How does a small protein hold on to a mostly helical surface where acidic side chains sit among greasy ones? That is the problem at this site on a phosphopantetheine-binding protein from Halobacteria, and the starting binder is a 91-residue miniprotein. Every structure and binding outcome here is computed, and none is measured.

Target sequence: MAESVSDTIQNIIATVTRVDTDEFDGDTHFQDDLDVASLQIVEIAELTIQEVDGVVEIPDDDLVELETVADFTAYVEERAEPKAAN

Starting binder: SSEEKREFRARIKRVLREVLEELVEEGDEEGRRLLERLDEEDIEEDEALLEFMREVYKPLEKREGPSPEMRPLEKELRRMYREFLRMIRNN

Folding the sequences together gives this model.
């Protein structure tokens, strides 16, 4: 279980958008580059809450400010609790 | 439960109809097409209903200041989307 928060988020984004993880990076914009609809951003946020320990809520007011994959990743990393280390 | 999810899907469809009927009254052509689809198709699969909710929400988010009637519906649809996602994907 060495998967990082960033890896988890990339997999979630790929699941919701159906774009492979090698087709985007931190500079990728959700709307302009991935054509992500507003409710798909909600879906990404809800899956993140489910899968990343310590993230219990991502308010809409915060979510609208997270334009890129890196923005979202940093937001989540700042709030995440470490997974148990082996 | 199975009954709770079935009841929730019915509630979602009622809210979708209210949104779409308001869009049709405002002359939104996509709203009319989506309302016809809601009436003609039995959207039974969870993922298909999620996708339909996304299609209905698109016209709402492009609005300049939603009407008093539309504002609570928009908020309810977003809340129901979150709740439905949780119902589908919990293990």
């Amino acid at each position: 279980m060495a998967e990082s928060v960033s890896d988890t988020i990339q997999n979630i984004i790929a699941t919701v958008t159906r774009v492979d993880t090698d087709e985007f990076d931190g500079d990728t914009h959700f709307q302009d580059d991935l054509d992500v609809a507003s409710l798909q951003i909600v879906e990404i946020a809800e899956l993140t809450i489910q899968e990343v320990d310590g993230v219990v809520e991502i308010p809409d007011d915060d979510l609208v400010e997270l334009e890129t994959v890196a923005d979202f990743t940093a937001y989540v990393e700042e709030r995440a609790e470490p997974k148990a280390a082996n | 439960s199975s009954e709770e999810k079935r009841e929730f899907r019915a509630r979602i469809k009622r809210v979708l109809r209210e949104v779409l009927e308001e869009l049709v009254e405002e002359g939104d052509e996509e709203g009319r097409r989506l309302l016809e689809r809601l009436d003609e198709e039995d959207i039974e699969e969870d993922e298909a209903l999620l996708e339909f909710m996304r299609e209905v929400y698109k016209p709402l988010e492009k609005r300049e200041g939603p009407s008093p009637e539309m504002r609570p519906l928009e908020k309810e649809l977003r809340r129901m989307y979150r709740e439905f996602l949780r119902m589908i994907r919990n293990n």

The binder approaches with helices 3 and 4. Each round is compared with the reference, the best design up to that point.

What happens to binding with R89S? It likely stays put, so the mutation is dropped. In helix 4, R89 forms a salt bridge with the target's E43 and rests against L47. Serine trades both for a hydrogen bond to the target's Q50, suggesting that this bridge is replaceable.

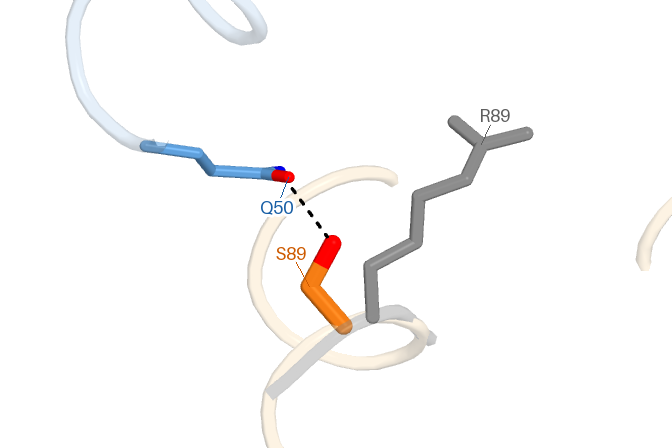
R89S near the target's Q50, with the old binder laid onto the new pose, the old side chain gray, the new one orange and target residues blue. The close-ups each come from a single predicted structure, whose polar contacts are dashed; only those that persist from model to model count as bonds in the text.

Does binding rise after M53W and R78I together? No, it is predicted to fall, and neither is kept. M53 in helix 3 only grazes the target's L39, while R78 in helix 4 pairs with the target's D60. The variant cannot be placed reliably, so either added bulk or lost charge could be responsible.

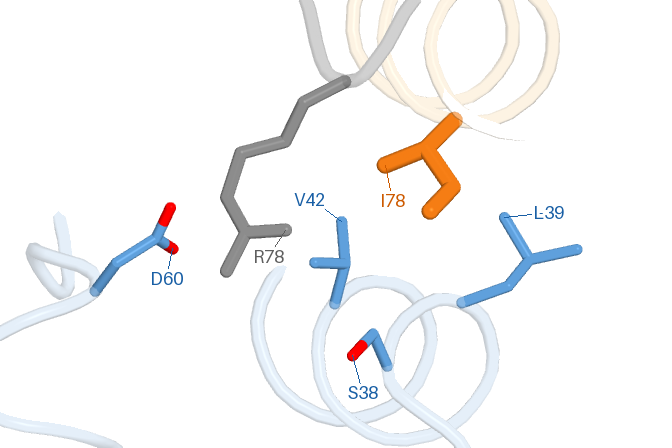
R78I with the target's S38, L39, V42 and D60.

Is the interaction reinforced by A48D with L50K? Yes, likely so, and this becomes the reference. In helix 3, position 48 makes no lasting target contact before or after. L50 makes none either, but K50 forms a salt bridge with the target's E43, which the binder's R89 gives up. The binder's R78 also gains a hydrogen bond to the target's S38. Lysine is the plausible contributor, though it is not tested alone.

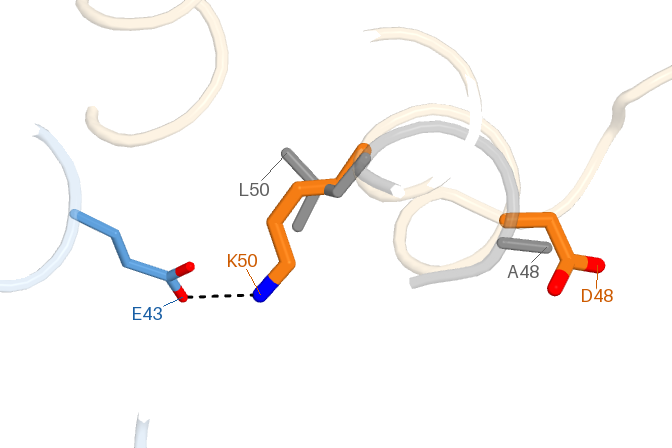
L50K and A48D with the target's E43.

Does the R86L variant retain less affinity than the reference? Yes, less is predicted, and arginine stays. R86 in helix 4 lies against the target's E46 and forms a salt bridge with it. Leucine merely brushes E46 and Q50, probably because it lacks both the reach and the charge.

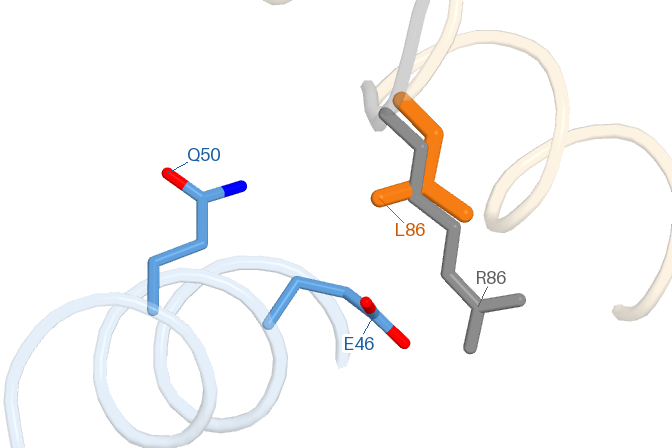
R86L with the target's E46 and Q50.

Would R89M bind less well than the reference? No, it is expected to bind better, and it is carried forward. By now R89 leans on the target's Q50 and hydrogen-bonds to it. Methionine instead settles against the target's E46 and L47. Serine brought no gain here earlier, so the benefit may come from a long nonpolar chain covering that leucine.

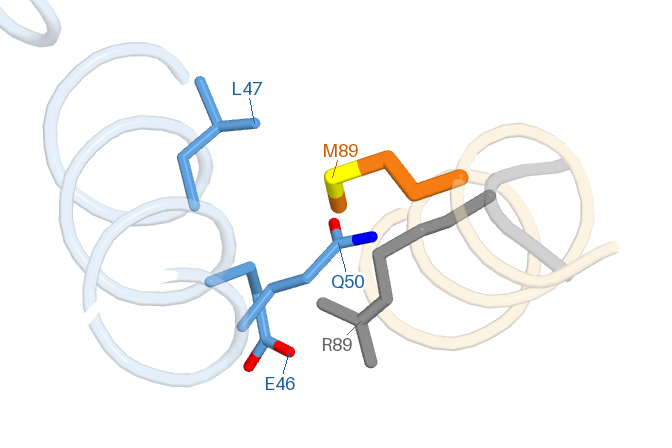
R89M with the target's E46, L47 and Q50.

In what direction, if any, would E61N move binding? Downward, by prediction, so glutamate stays. E61 in helix 3 only skims the target's A37 and S38, and asparagine does likewise while also brushing Q31. Such faint contacts do not explain the loss.

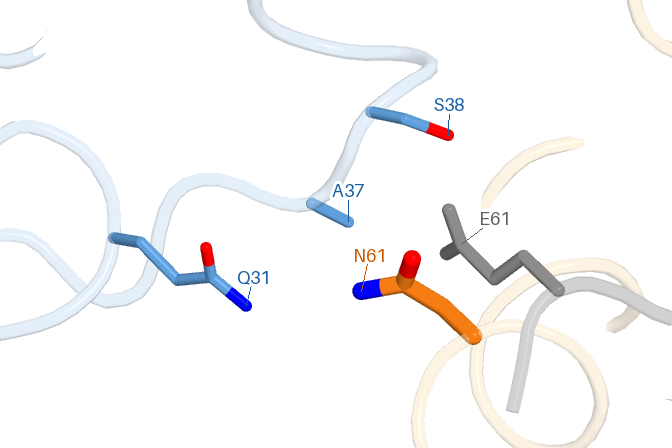
E61N with the target's Q31, A37 and S38.

What does R78K do to binding? Likely very little, and the reference stands. Arginine hydrogen-bonds to the target's S38 and pairs with D60, whereas lysine sits loosely near L39, V42 and D60. The binder's E61 picks up a hydrogen bond to S38, which may compensate.

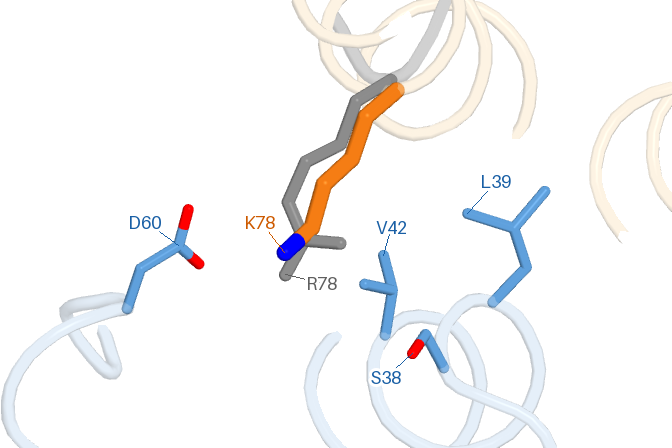
R78K with the target's S38, L39, V42 and D60.

Does binding rise after L85A and R86Y? No, it is predicted to fall sharply, and both are discarded. L85 in helix 4 nestles against the target's V42, E43 and E46, beside the bridge from the binder's R86 to E46. The variant has no trustworthy placement. Losing both nonpolar bulk and a positive charge is a plausible cause, but their shares are unknown.

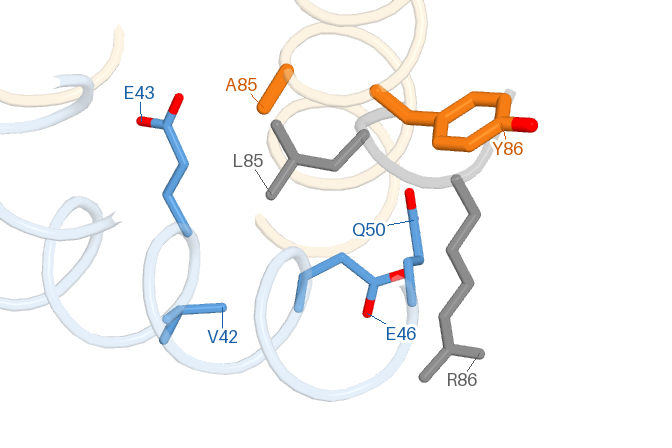
L85A and R86Y with the target's V42, E43, E46 and Q50.

Do R82L and R86K reinforce the interaction? No, they likely undermine it severely, and both arginines stay. R82 in helix 4 bridges to the target's E46 and D60, but leucine keeps only the contact with V42. K86 still touches E46 yet makes no salt bridge, and the binder's R78, Y81 and L85 each lose a contact. Leaving E46 without either partner probably costs dearly, although neither mutation is isolated.

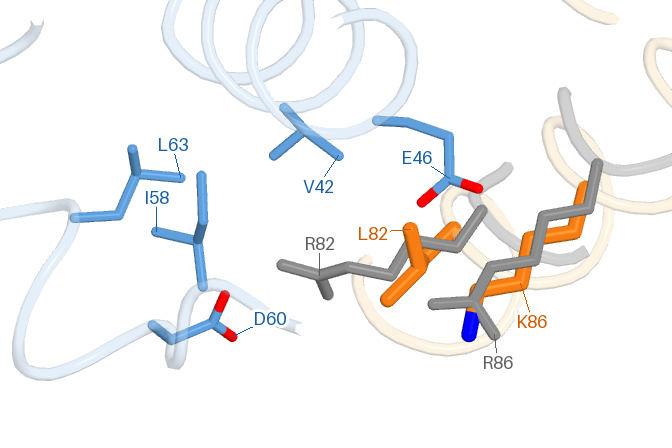
R82L and R86K with the target's V42, E46, I58, D60 and L63.

Does the variant with K5L and R54I retain less affinity? No, it is predicted to hold more, and it becomes the reference. Position 5, in helix 1, makes no steady target contact either way. R54 in helix 3 touches the target's L39 and Q40 and bridges to E43. Isoleucine keeps only L39, while the binder's E61 gains a hydrogen bond to the target's S38. A nonpolar neighbor may suit L39, but K5L could contribute too.

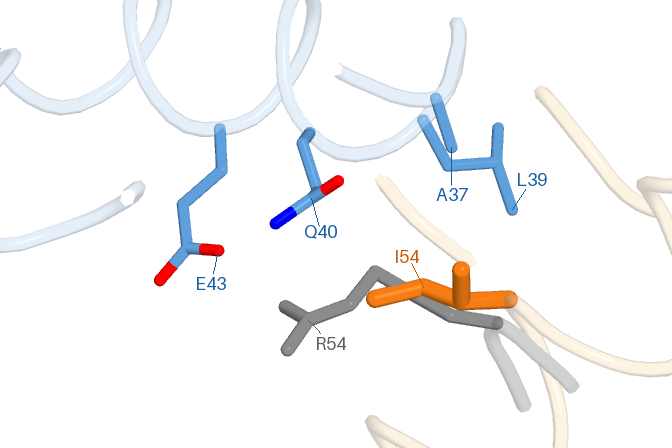
R54I with the target's A37, L39, Q40 and E43.

Would the variant with I54L and K58N bind less well? Yes, it is expected to, so neither is adopted. In helix 3, leucine still meets the target's L39, and N58 sits more firmly against the target's A37 than lysine does. The binder's Y81 loses the target's V42, while R78 gains L39. These shifts offer no clear explanation.

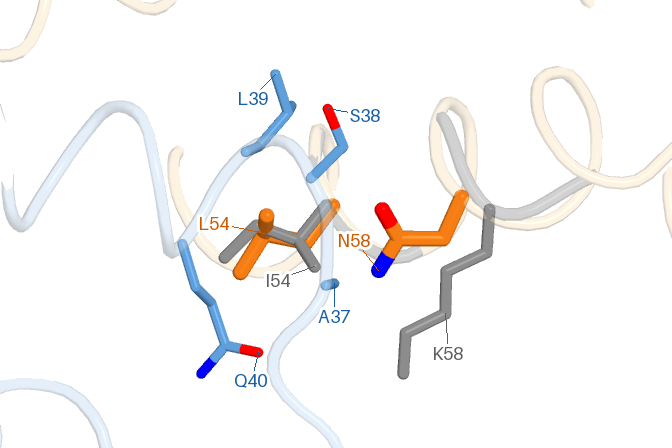
I54L and K58N with the target's A37, S38, L39 and Q40.

Which way would E26A move binding? Neither way, by prediction, and it is left out. This helix 1 position has no lasting contact with the target as glutamate or as alanine.

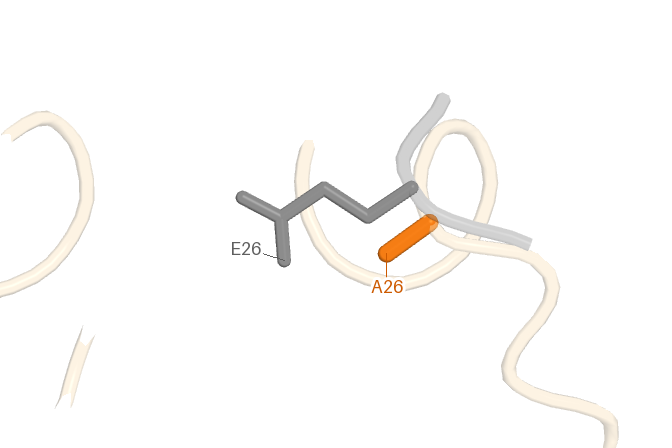
E26A, with no target residue close enough to be drawn.

What happens to binding with Y57E? It likely goes down, so tyrosine stays. Both side chains reach from helix 3 to the target's L39, but a carboxylate is presumably a poorer cover for leucine than an aromatic ring. The binder's E61 also loses its hydrogen bond to the target's S38, though Y81 gains one to E43.

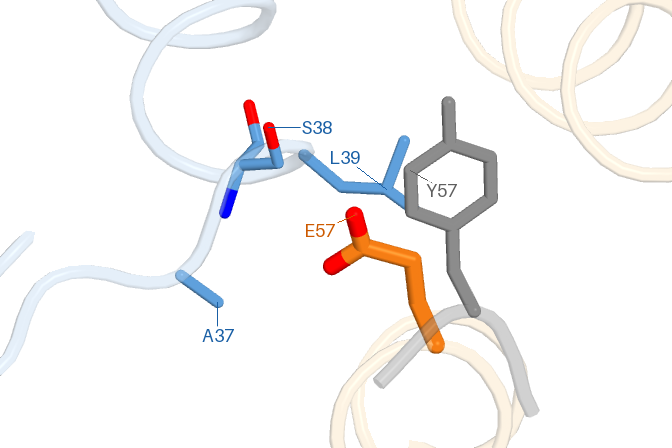
Y57E with the target's A37, S38 and L39.

Does binding rise after Y81F? Yes, it is predicted to, making this the reference. The helix 4 ring keeps its hold on the target's L39 and V42 and adds E43. Removing the hydroxyl may let it sit more snugly on this greasy patch. Elsewhere, the binder's I54 reaches the target's Q40, and its E51 forms a salt bridge with the target's R18.

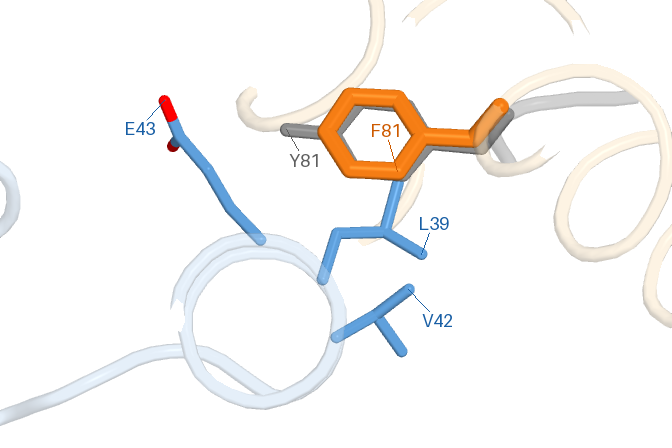
Y81F with the target's L39, V42 and E43.

Is the interaction reinforced by E51N? No, it is likely left as is, and the mutation is set aside. Asparagine at this helix 3 position loses the bridge to the target's R18 and finds no other steady contact. That bridge appears to add little, as is common for charge pairs exposed to water.

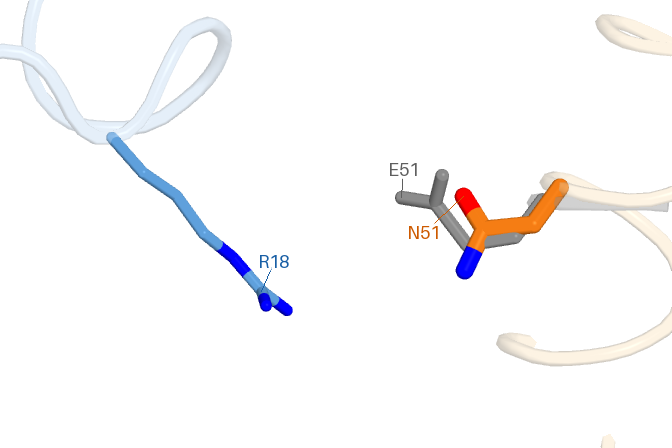
E51N with the target's R18.

Does the R63E variant retain less affinity? No, the prediction is about the same, and the reference holds. Neither side chain in this binder loop engages the target steadily. The bridge from the binder's E51 to the target's R18 disappears, again without evident cost.

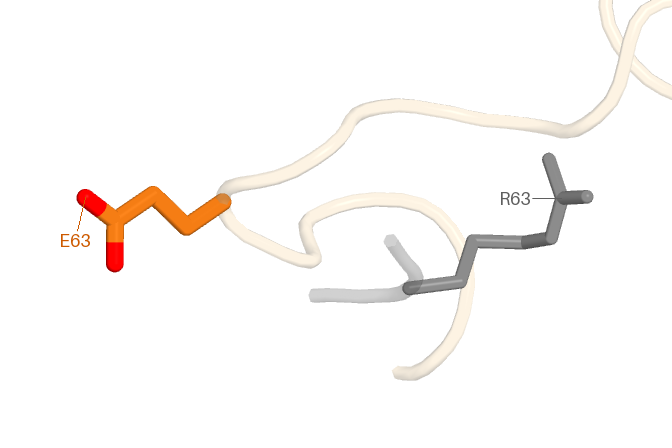
R63E, with the old binder laid onto the new pose and no target residue close enough to be drawn.

Would Y57V bind less well? Yes, that is the prediction, and it is not kept. Tyrosine spans the target's S38 and L39, while valine reaches only L39. The binder's R78 also loses its hydrogen bond to S38, although E61 and R86 gain some packing. Since glutamate and valine both fall short, the ring's size and shape seem to matter more than nonpolarity alone.

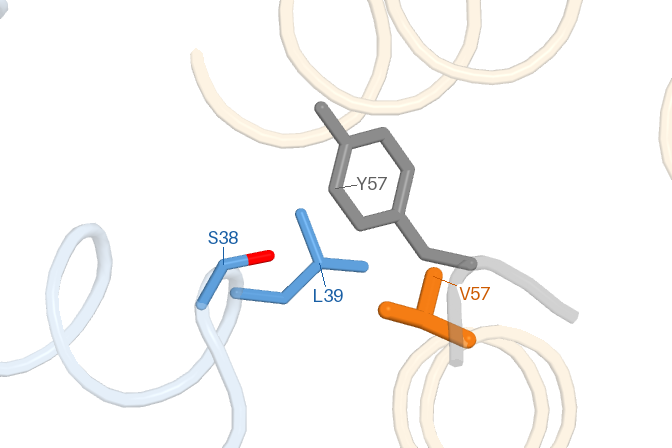
Y57V with the target's S38 and L39.

Which design comes out best overall? It carries K5L, A48D, L50K, R54I, Y81F and R89M. It is predicted to bind far better than the start, with a confidently modelled interface.

Final binder: SSEELREFRARIKRVLREVLEELVEEGDEEGRRLLERLDEEDIEEDEDLKEFMIEVYKPLEKREGPSPEMRPLEKELRRMFREFLRMIMNN

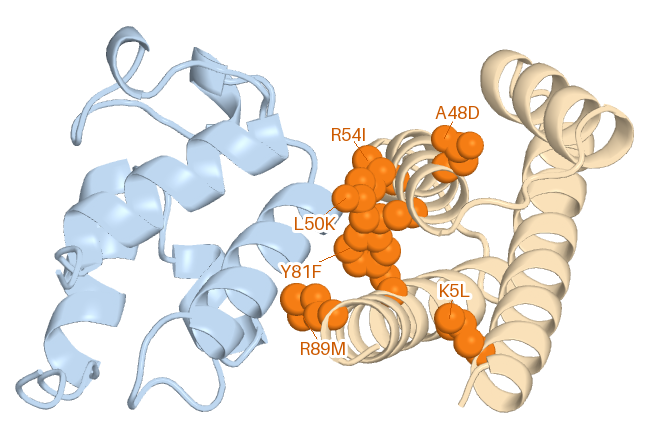
The whole final complex, with the target pale blue, the binder pale orange and side chains that differ from the start shown as orange spheres.

What, then, does this target want from a binder? The predictions favor nonpolar cover for its greasy residues, flanked by positive charges for its acids. The binder's Y57 and F81 put aromatic rings on the target's L39, with F81 also covering V42, and M89 lies over L47. The binder's R82 and R86 meet the target's E46, R82 and R78 meet D60, and K50 meets E43. Lysine is tolerated at binder position 78. Glutamate is preferred to asparagine at 61, beside the target's S38, while the case for K50, I54 and L85 rests on paired mutations.

The predictions argue against replacing the ring at binder position 57 with a small or acidic side chain, restoring the hydroxyl at 81, or removing the arginines that face the target's E46. Not every salt bridge earns its place, since the one to the target's R18 appears optional.